The target was an Hpt domain-containing protein.

Target sequence: MSIPASREGDCSTNGVCLSAAPDSRPGERVTPGAGLPLLDLQVLRHLEVEMGDPAVARSFAQDYLRIWEKRIQLLIRSVANKDPYAAMDAVLSLKNSALMVGASRLSALALELEEIIPTKDFSSAPARVAVIAEVGQATNQALQRCYLAQKN

Starting binder: MTPQEILEVFEEGLEELIKRIKSNPKSGYSKEDIEKFEEALELVKEIKSGNATLEILKRLLDLALILTIFSPKHYRALMKFIVEEIKKLEAQ

Structure prediction before any mutation:
Amino acid sequence: MSIPASREGDCSTNGVCLSAAPDSRPGERVTPGAGLPLLDLQVLRHLEVEMGDPAVARSFAQDYLRIWEKRIQLLIRSVANKDPYAAMDAVLSLKNSALMVGASRLSALALELEEIIPTKDFSSAPARVAVIAEVGQATNQALQRCYLAQKN
Amino acid sequence: MTPQEILEVFEEGLEELIKRIKSNPKSGYSKEDIEKFEEALELVKEIKSGNATLEILKRLLDLALILTIFSPKHYRALMKFIVEEIKKLEAQ
């Protein structure tokens, strides 16, 4: 297997789904969270142990995928409306669910948006949400392939 | 955290969340979403009062995903409590 197939969501042998790492293109703007994996499976493995039942963690991951579209649409809508209270609710819910499944890149992006919402300056928020949506879709594909498609 | 402390965090947090959502018609939460938060609150109250039946615990676990607005530390503590209580009751 060549290296390119493992860069966009294929799992590594140690359970870390590879991301577009900060690359060697000096001077190019670094995407927020670029040094973090799309999916760190160790987080879900720890949740399996903590709950004493792999089925609990697996069910959480399935539900995460099921509600993703609702969650991202709430964020898009609240940012478009420039509603800081609704945007905070949506971004916290998204960030925390991402943390729970080990979506490290997504949660870092969500944290950055969360930090600007109290300023009530939404000028960068639509672009940040577009990146969150893109990375979220990549995360969903990694979660499906690297965790849910695998046997425990 | 103790089970009592966990349940108090979620009860107070859900009460505040529901109040805020109901007062903001632009929030994007549907009537169904609000009903699920209200149901989760009632299940937490039932458990706090000592009525922790299998049905109540399993239903709260099914609803748990809507509770990720709370911190992962609190959320994991709640999940662990629910799973452990279910195991105890199933072992009876």

Every structure and binding verdict here was computed, not measured.

## Round 1

With Y to H at position 29 and P to N at position 72, predicted binding was about equal to that of the starting design, which remained the running best. Binder position 29 traded target L74 for a hydrogen bond to D89, and binder N72 bonded to the backbone of target N96. Hydrogen bonds lost from binder T68 and I69 may have offset those gains.

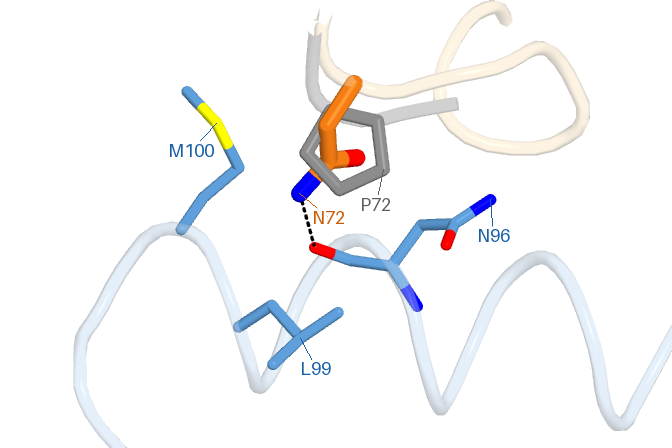
P to N at position 72, with the old side chain gray, the new one orange, and target N96, L99 and M100 blue. The close-ups each come from a single predicted structure, whose polar contacts are dashed; only those that persist from model to model count as bonds in the text.

## Round 2

Changing N to F at position 24 and K to G at position 80 weakened the predicted interaction. Binder F24 lay against target Y85 but could not keep asparagine's hydrogen bond to target D83. Glycine left almost nothing to cover target M51. Either loss could have been responsible.

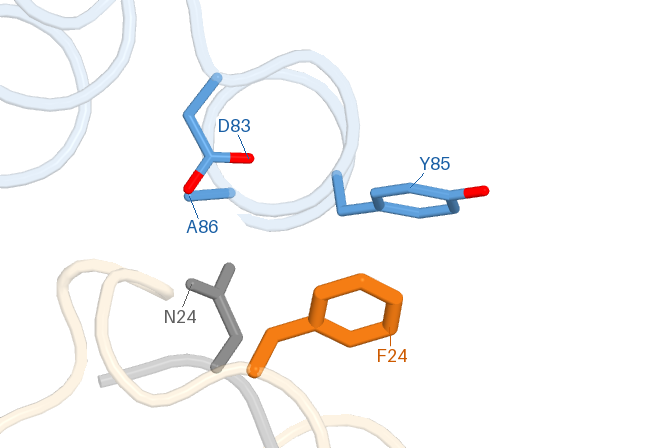
N to F at position 24, with target D83, Y85 and A86.

## Round 3

Modelling suggested that R to N at position 20 with K to W at position 80 hindered recognition of the target. The short, neutral asparagine lost the salt bridge to target D89. Tryptophan still met target M51, but contacts with target L74 and G52 disappeared, so the bridge may not have been the only cost.

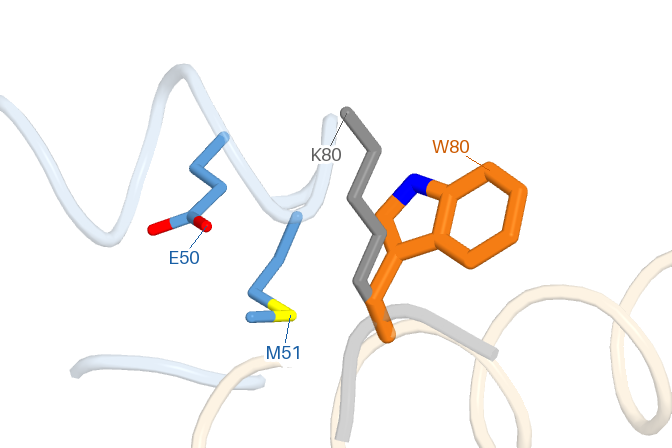
K to W at position 80, with target E50 and M51.

## Round 4

For R to L at position 20 and S to Y at position 71, the computed verdict was strongly destabilizing for binding. Leucine could not pair with the charge of target D89, and tyrosine found no lasting partner. Both replacements of binder R20 had accompanied a decline, suggesting that its salt bridge mattered.

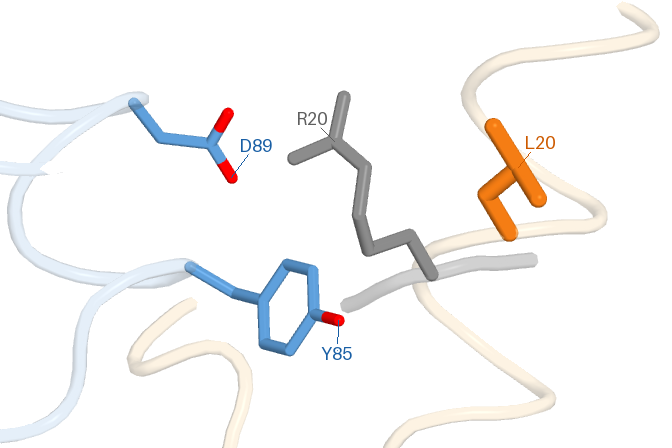
R to L at position 20, with target Y85 and D89.

## Round 5

After F to N at position 70 and P to K at position 72, the predicted interface was worse than that of the running best. Binder N70 reached target D89 and L92, but lysine gave up proline's fit against target N96 and L99. The binder backbone at positions 69 and 70 also lost its hydrogen bonds to target N96, possibly unseating that loop.

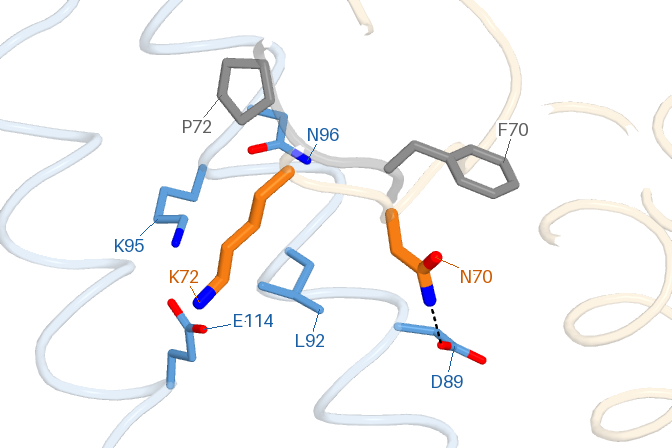
F to N at position 70 and P to K at position 72, with the old binder overlaid on the new pose and target D89, L92, N96 and E114.

## Round 6

Changing L to F at position 17 and Y to F at position 75 strengthened the predicted interaction, and both changes were carried forward. Binder F17 rested against target D89, which leucine had only grazed. Binder F75 stayed against target F60 and M100, nonpolar partners that plausibly suited a ring without a hydroxyl. Neither change was tested alone.

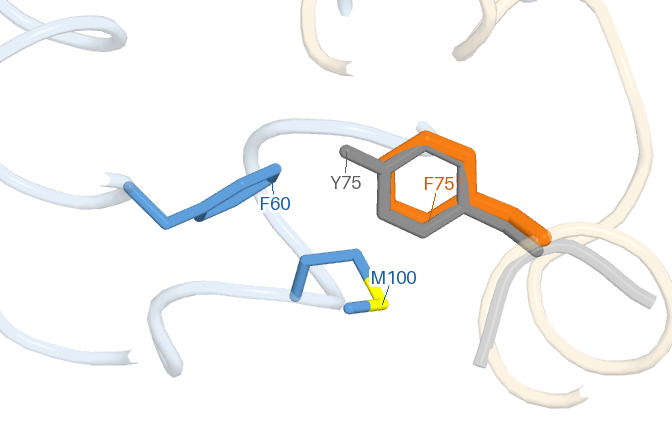
Y to F at position 75, with target F60 and M100.

## Round 7

The model indicated that F to H at position 17 with M to F at position 79 impaired recognition. The smaller histidine nearly lost contact with target D89. Binder F79 added target V56 to its partners, but binder T68 lost a hydrogen bond to target S93, and binder P72 left target L99. The losses apparently outweighed the extra packing.

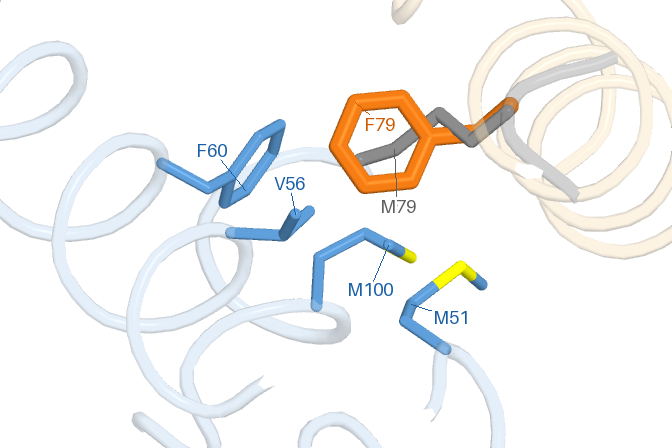
M to F at position 79, with target M51, V56, F60 and M100.

## Round 8

Together, R to Y at position 76 and M to I at position 79 were predicted to destabilize binding. Tyrosine lay against target L47 but lacked the charge for arginine's salt bridge to target E50. Isoleucine kept methionine's partners, making the bridge a plausible cause, although packing also loosened elsewhere.

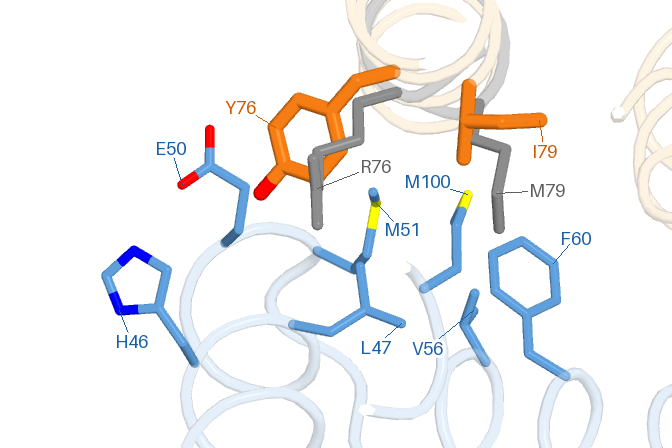
R to Y at position 76 and M to I at position 79, with target L47, E50, M51 and F60.

## Round 9

With S to L at position 27 and K to R at position 80, predicted binding fell far below that of the running best. Leucine settled against target A86, while arginine left target M51 for a salt bridge with E50. Meanwhile, binder F17 and N24 lost target D89 and D83, respectively. The new contacts seemed a poor exchange for the old.

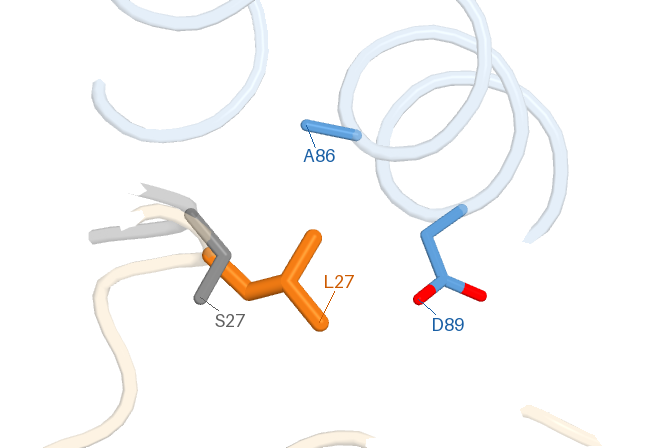
S to L at position 27, with target A86 and D89.

## Round 10

Changing K to H at position 80 and K to N at position 87 greatly weakened the computed interaction. Histidine only brushed target M51, and asparagine lost the hydrogen bonds to the backbone of target M51 and G52. Both replacements probably lacked the reach of lysine, whose long stem can pack while its tip donates hydrogen bonds.

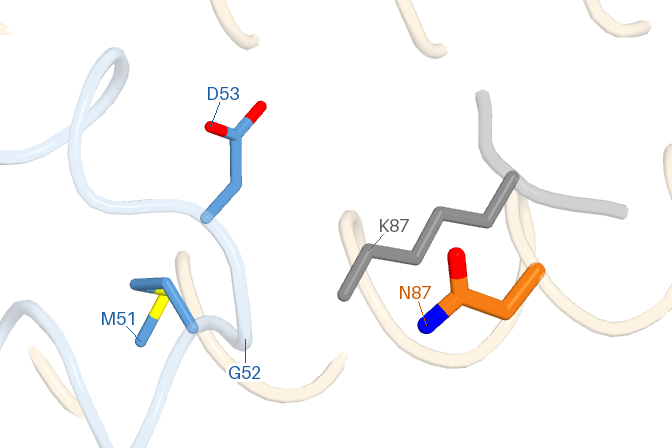
K to N at position 87, with target M51, G52 and D53.

## Round 11

Modelling suggested that N to F at position 24 with D to Y at position 33 severely hindered recognition. The hydrogen bond to target D83 vanished again, and the salt bridge to target K70 became simple packing. Aromatic rings appeared to be poor substitutes for the polar partners of these charged residues.

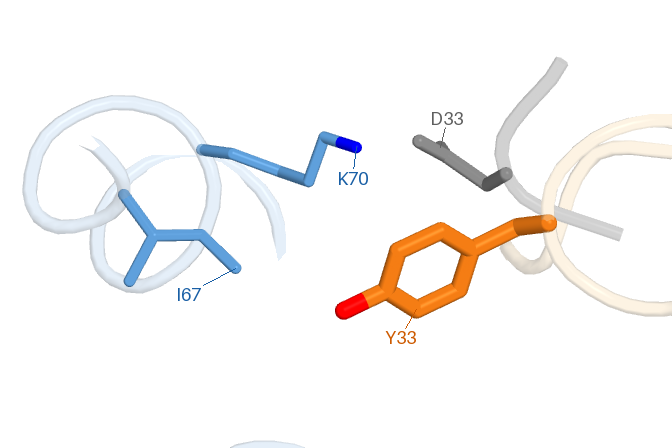
D to Y at position 33, with target I67 and K70.

## Round 12

For K to N at position 26 and L to P at position 65, the computed verdict was stabilizing for binding, and this variant became the running best. Both positions kept their backbone hydrogen bonds, to target R77 and R71 respectively. Proline stayed against target F60 and D63 but lost Y64 and I67, so the contacts did not explain the gain.

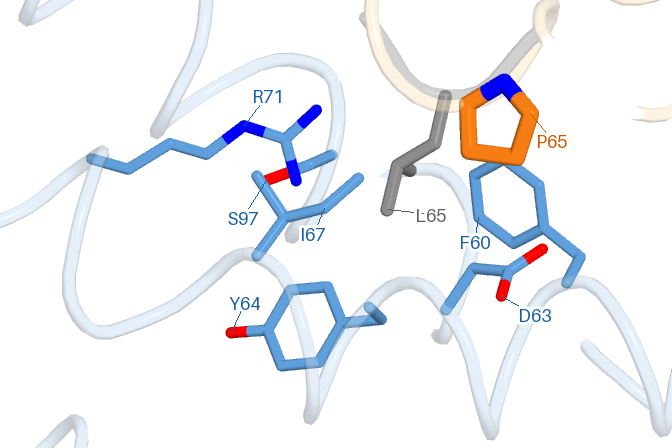
L to P at position 65, with target F60, D63, Y64, I67 and R71.

## Round 13

After P to H at position 65 and M to E at position 79, the predicted interface was far worse than that of the running best. Both positions lost target F60, glutamate also left target M51 for V56, and binder T68 no longer bonded to target S93. Bringing a charge to this nonpolar patch was probably costly, though histidine may have contributed.

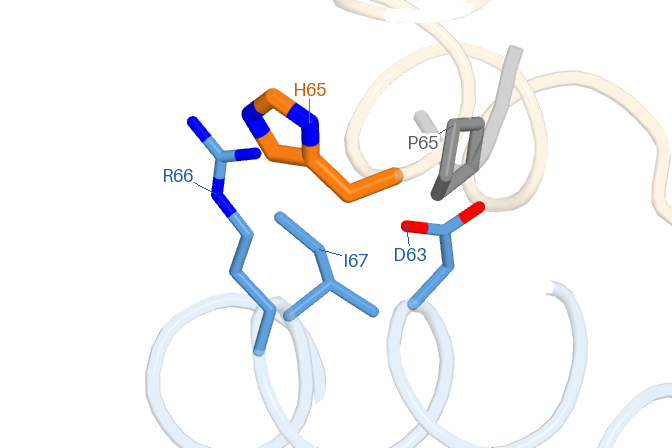
P to H at position 65, with the old binder overlaid on the new pose and target D63, R66 and I67.

## Round 14

Changing A to V at position 64 and A to Q at position 77 left the predicted interaction much as it was, and neither was kept. Neither position engaged the target consistently before or after. Binder I69 picked up target L92 without evident benefit.

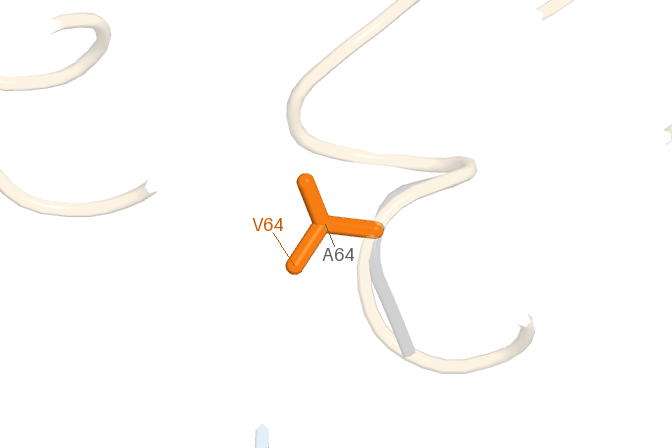
A to V at position 64, with no target residue near enough to draw.

## Round 15

The model indicated that T to S at position 2 with S to A at position 23 had little effect on recognition, so the running best stood. Old and new side chains alike lacked a stable target partner, consistent with that result.

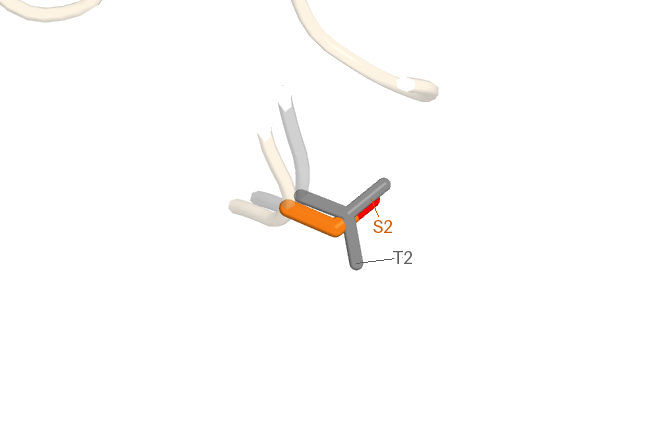
T to S at position 2, with no target residue near enough to draw.

## Round 16

Together, P to V at position 72 and F to N at position 75 were predicted to be about neutral for binding and were not retained. Valine exchanged target N96 for M100, and asparagine lost target F60. New packing by binder L61, I69 and V83 may have compensated for these and other losses.

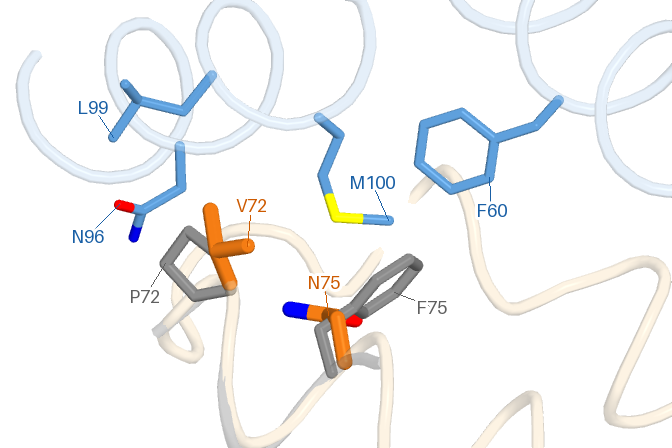
P to V at position 72 and F to N at position 75, with target F60, N96, L99 and M100.

## Round 17

With E to K at position 8 and F to Y at position 81, predicted binding roughly matched that of the running best, which stayed in place. Neither position held a target contact in either form, probably explaining why even a charge reversal mattered little.

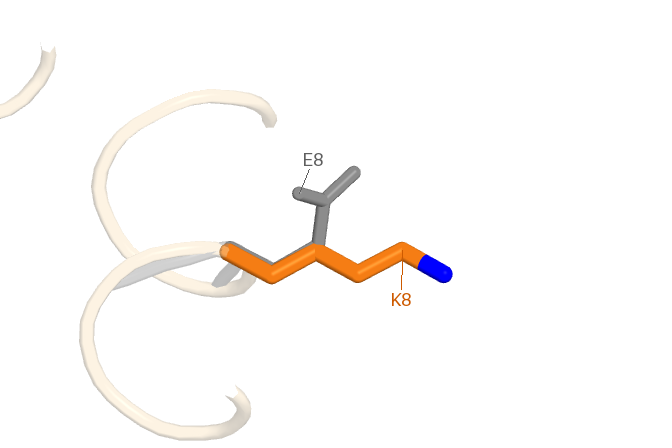
E to K at position 8, with no target residue near enough to draw.

## Round 18

Changing F to K at position 17 and Y to W at position 29 sharply weakened the predicted interaction. Lysine replaced packing against target D89 with a salt bridge, and tryptophan kept target L74. However, binder P65 lost target F60, and binder T68 lost its hydrogen bonds to target S93, suggesting that the pair disturbed the fit elsewhere.

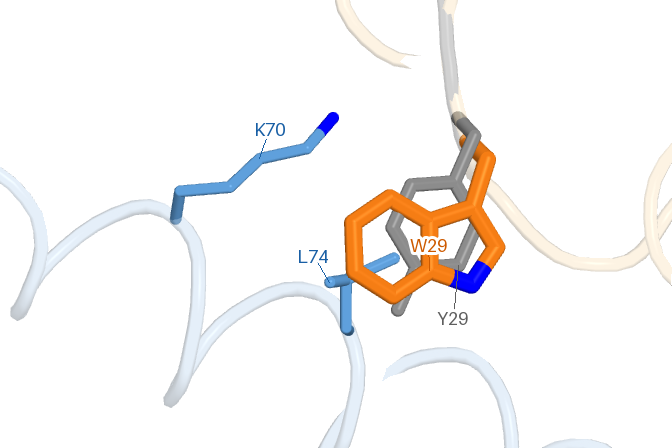
Y to W at position 29, with target K70 and L74.

## The overall best

The round 12 design was best, with predicted binding far better than the start. It carried L to F at position 17, K to N at position 26, L to P at position 65 and Y to F at position 75.

Final binder: MTPQEILEVFEEGLEEFIKRIKSNPNSGYSKEDIEKFEEALELVKEIKSGNATLEILKRLLDLAPILTIFSPKHFRALMKFIVEEIKKLEAQ

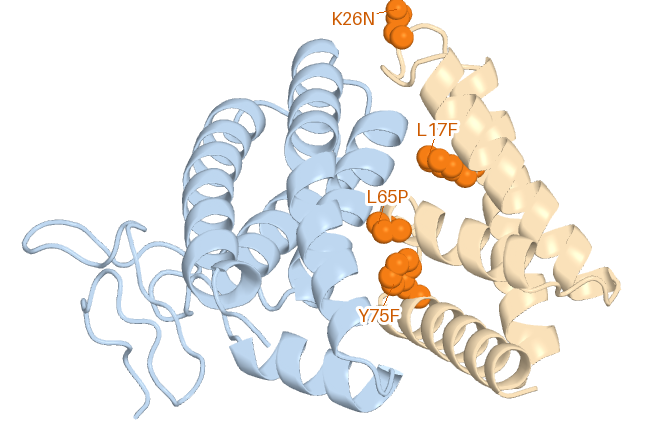
The final complex, with the target pale blue, the binder pale orange and side chains that differ from the start as orange spheres.

## What the target wanted

The predictions favored nonpolar cover for target M51, V56, F60 and M100, supplied by binder P65, F75, M79, V83 and the stem of K80. They also favored binder F17 against target D89. Binder residues 68 to 70 formed a hydrogen-bonding loop against target R71, S93 and N96, and every variant that broke the bond from binder T68 to the target S93 side chain fared worse.

Around these contacts, the predictions favored complementary polar side chains: binder R20 for target D89, binder N24 for target D83, binder D33 for target K70, binder R76 for target E50, and a long lysine at binder position 87 for the target backbone at M51 and G52.

Because changes came in pairs, each single-position preference remained an inference. Binder positions 29, 72 and 75 tolerated some substitutions, and pairs without target contacts made little difference. The predictions argued against removing the charged partners, replacing binder M79 or K80, or gaining a salt bridge at the expense of existing packing.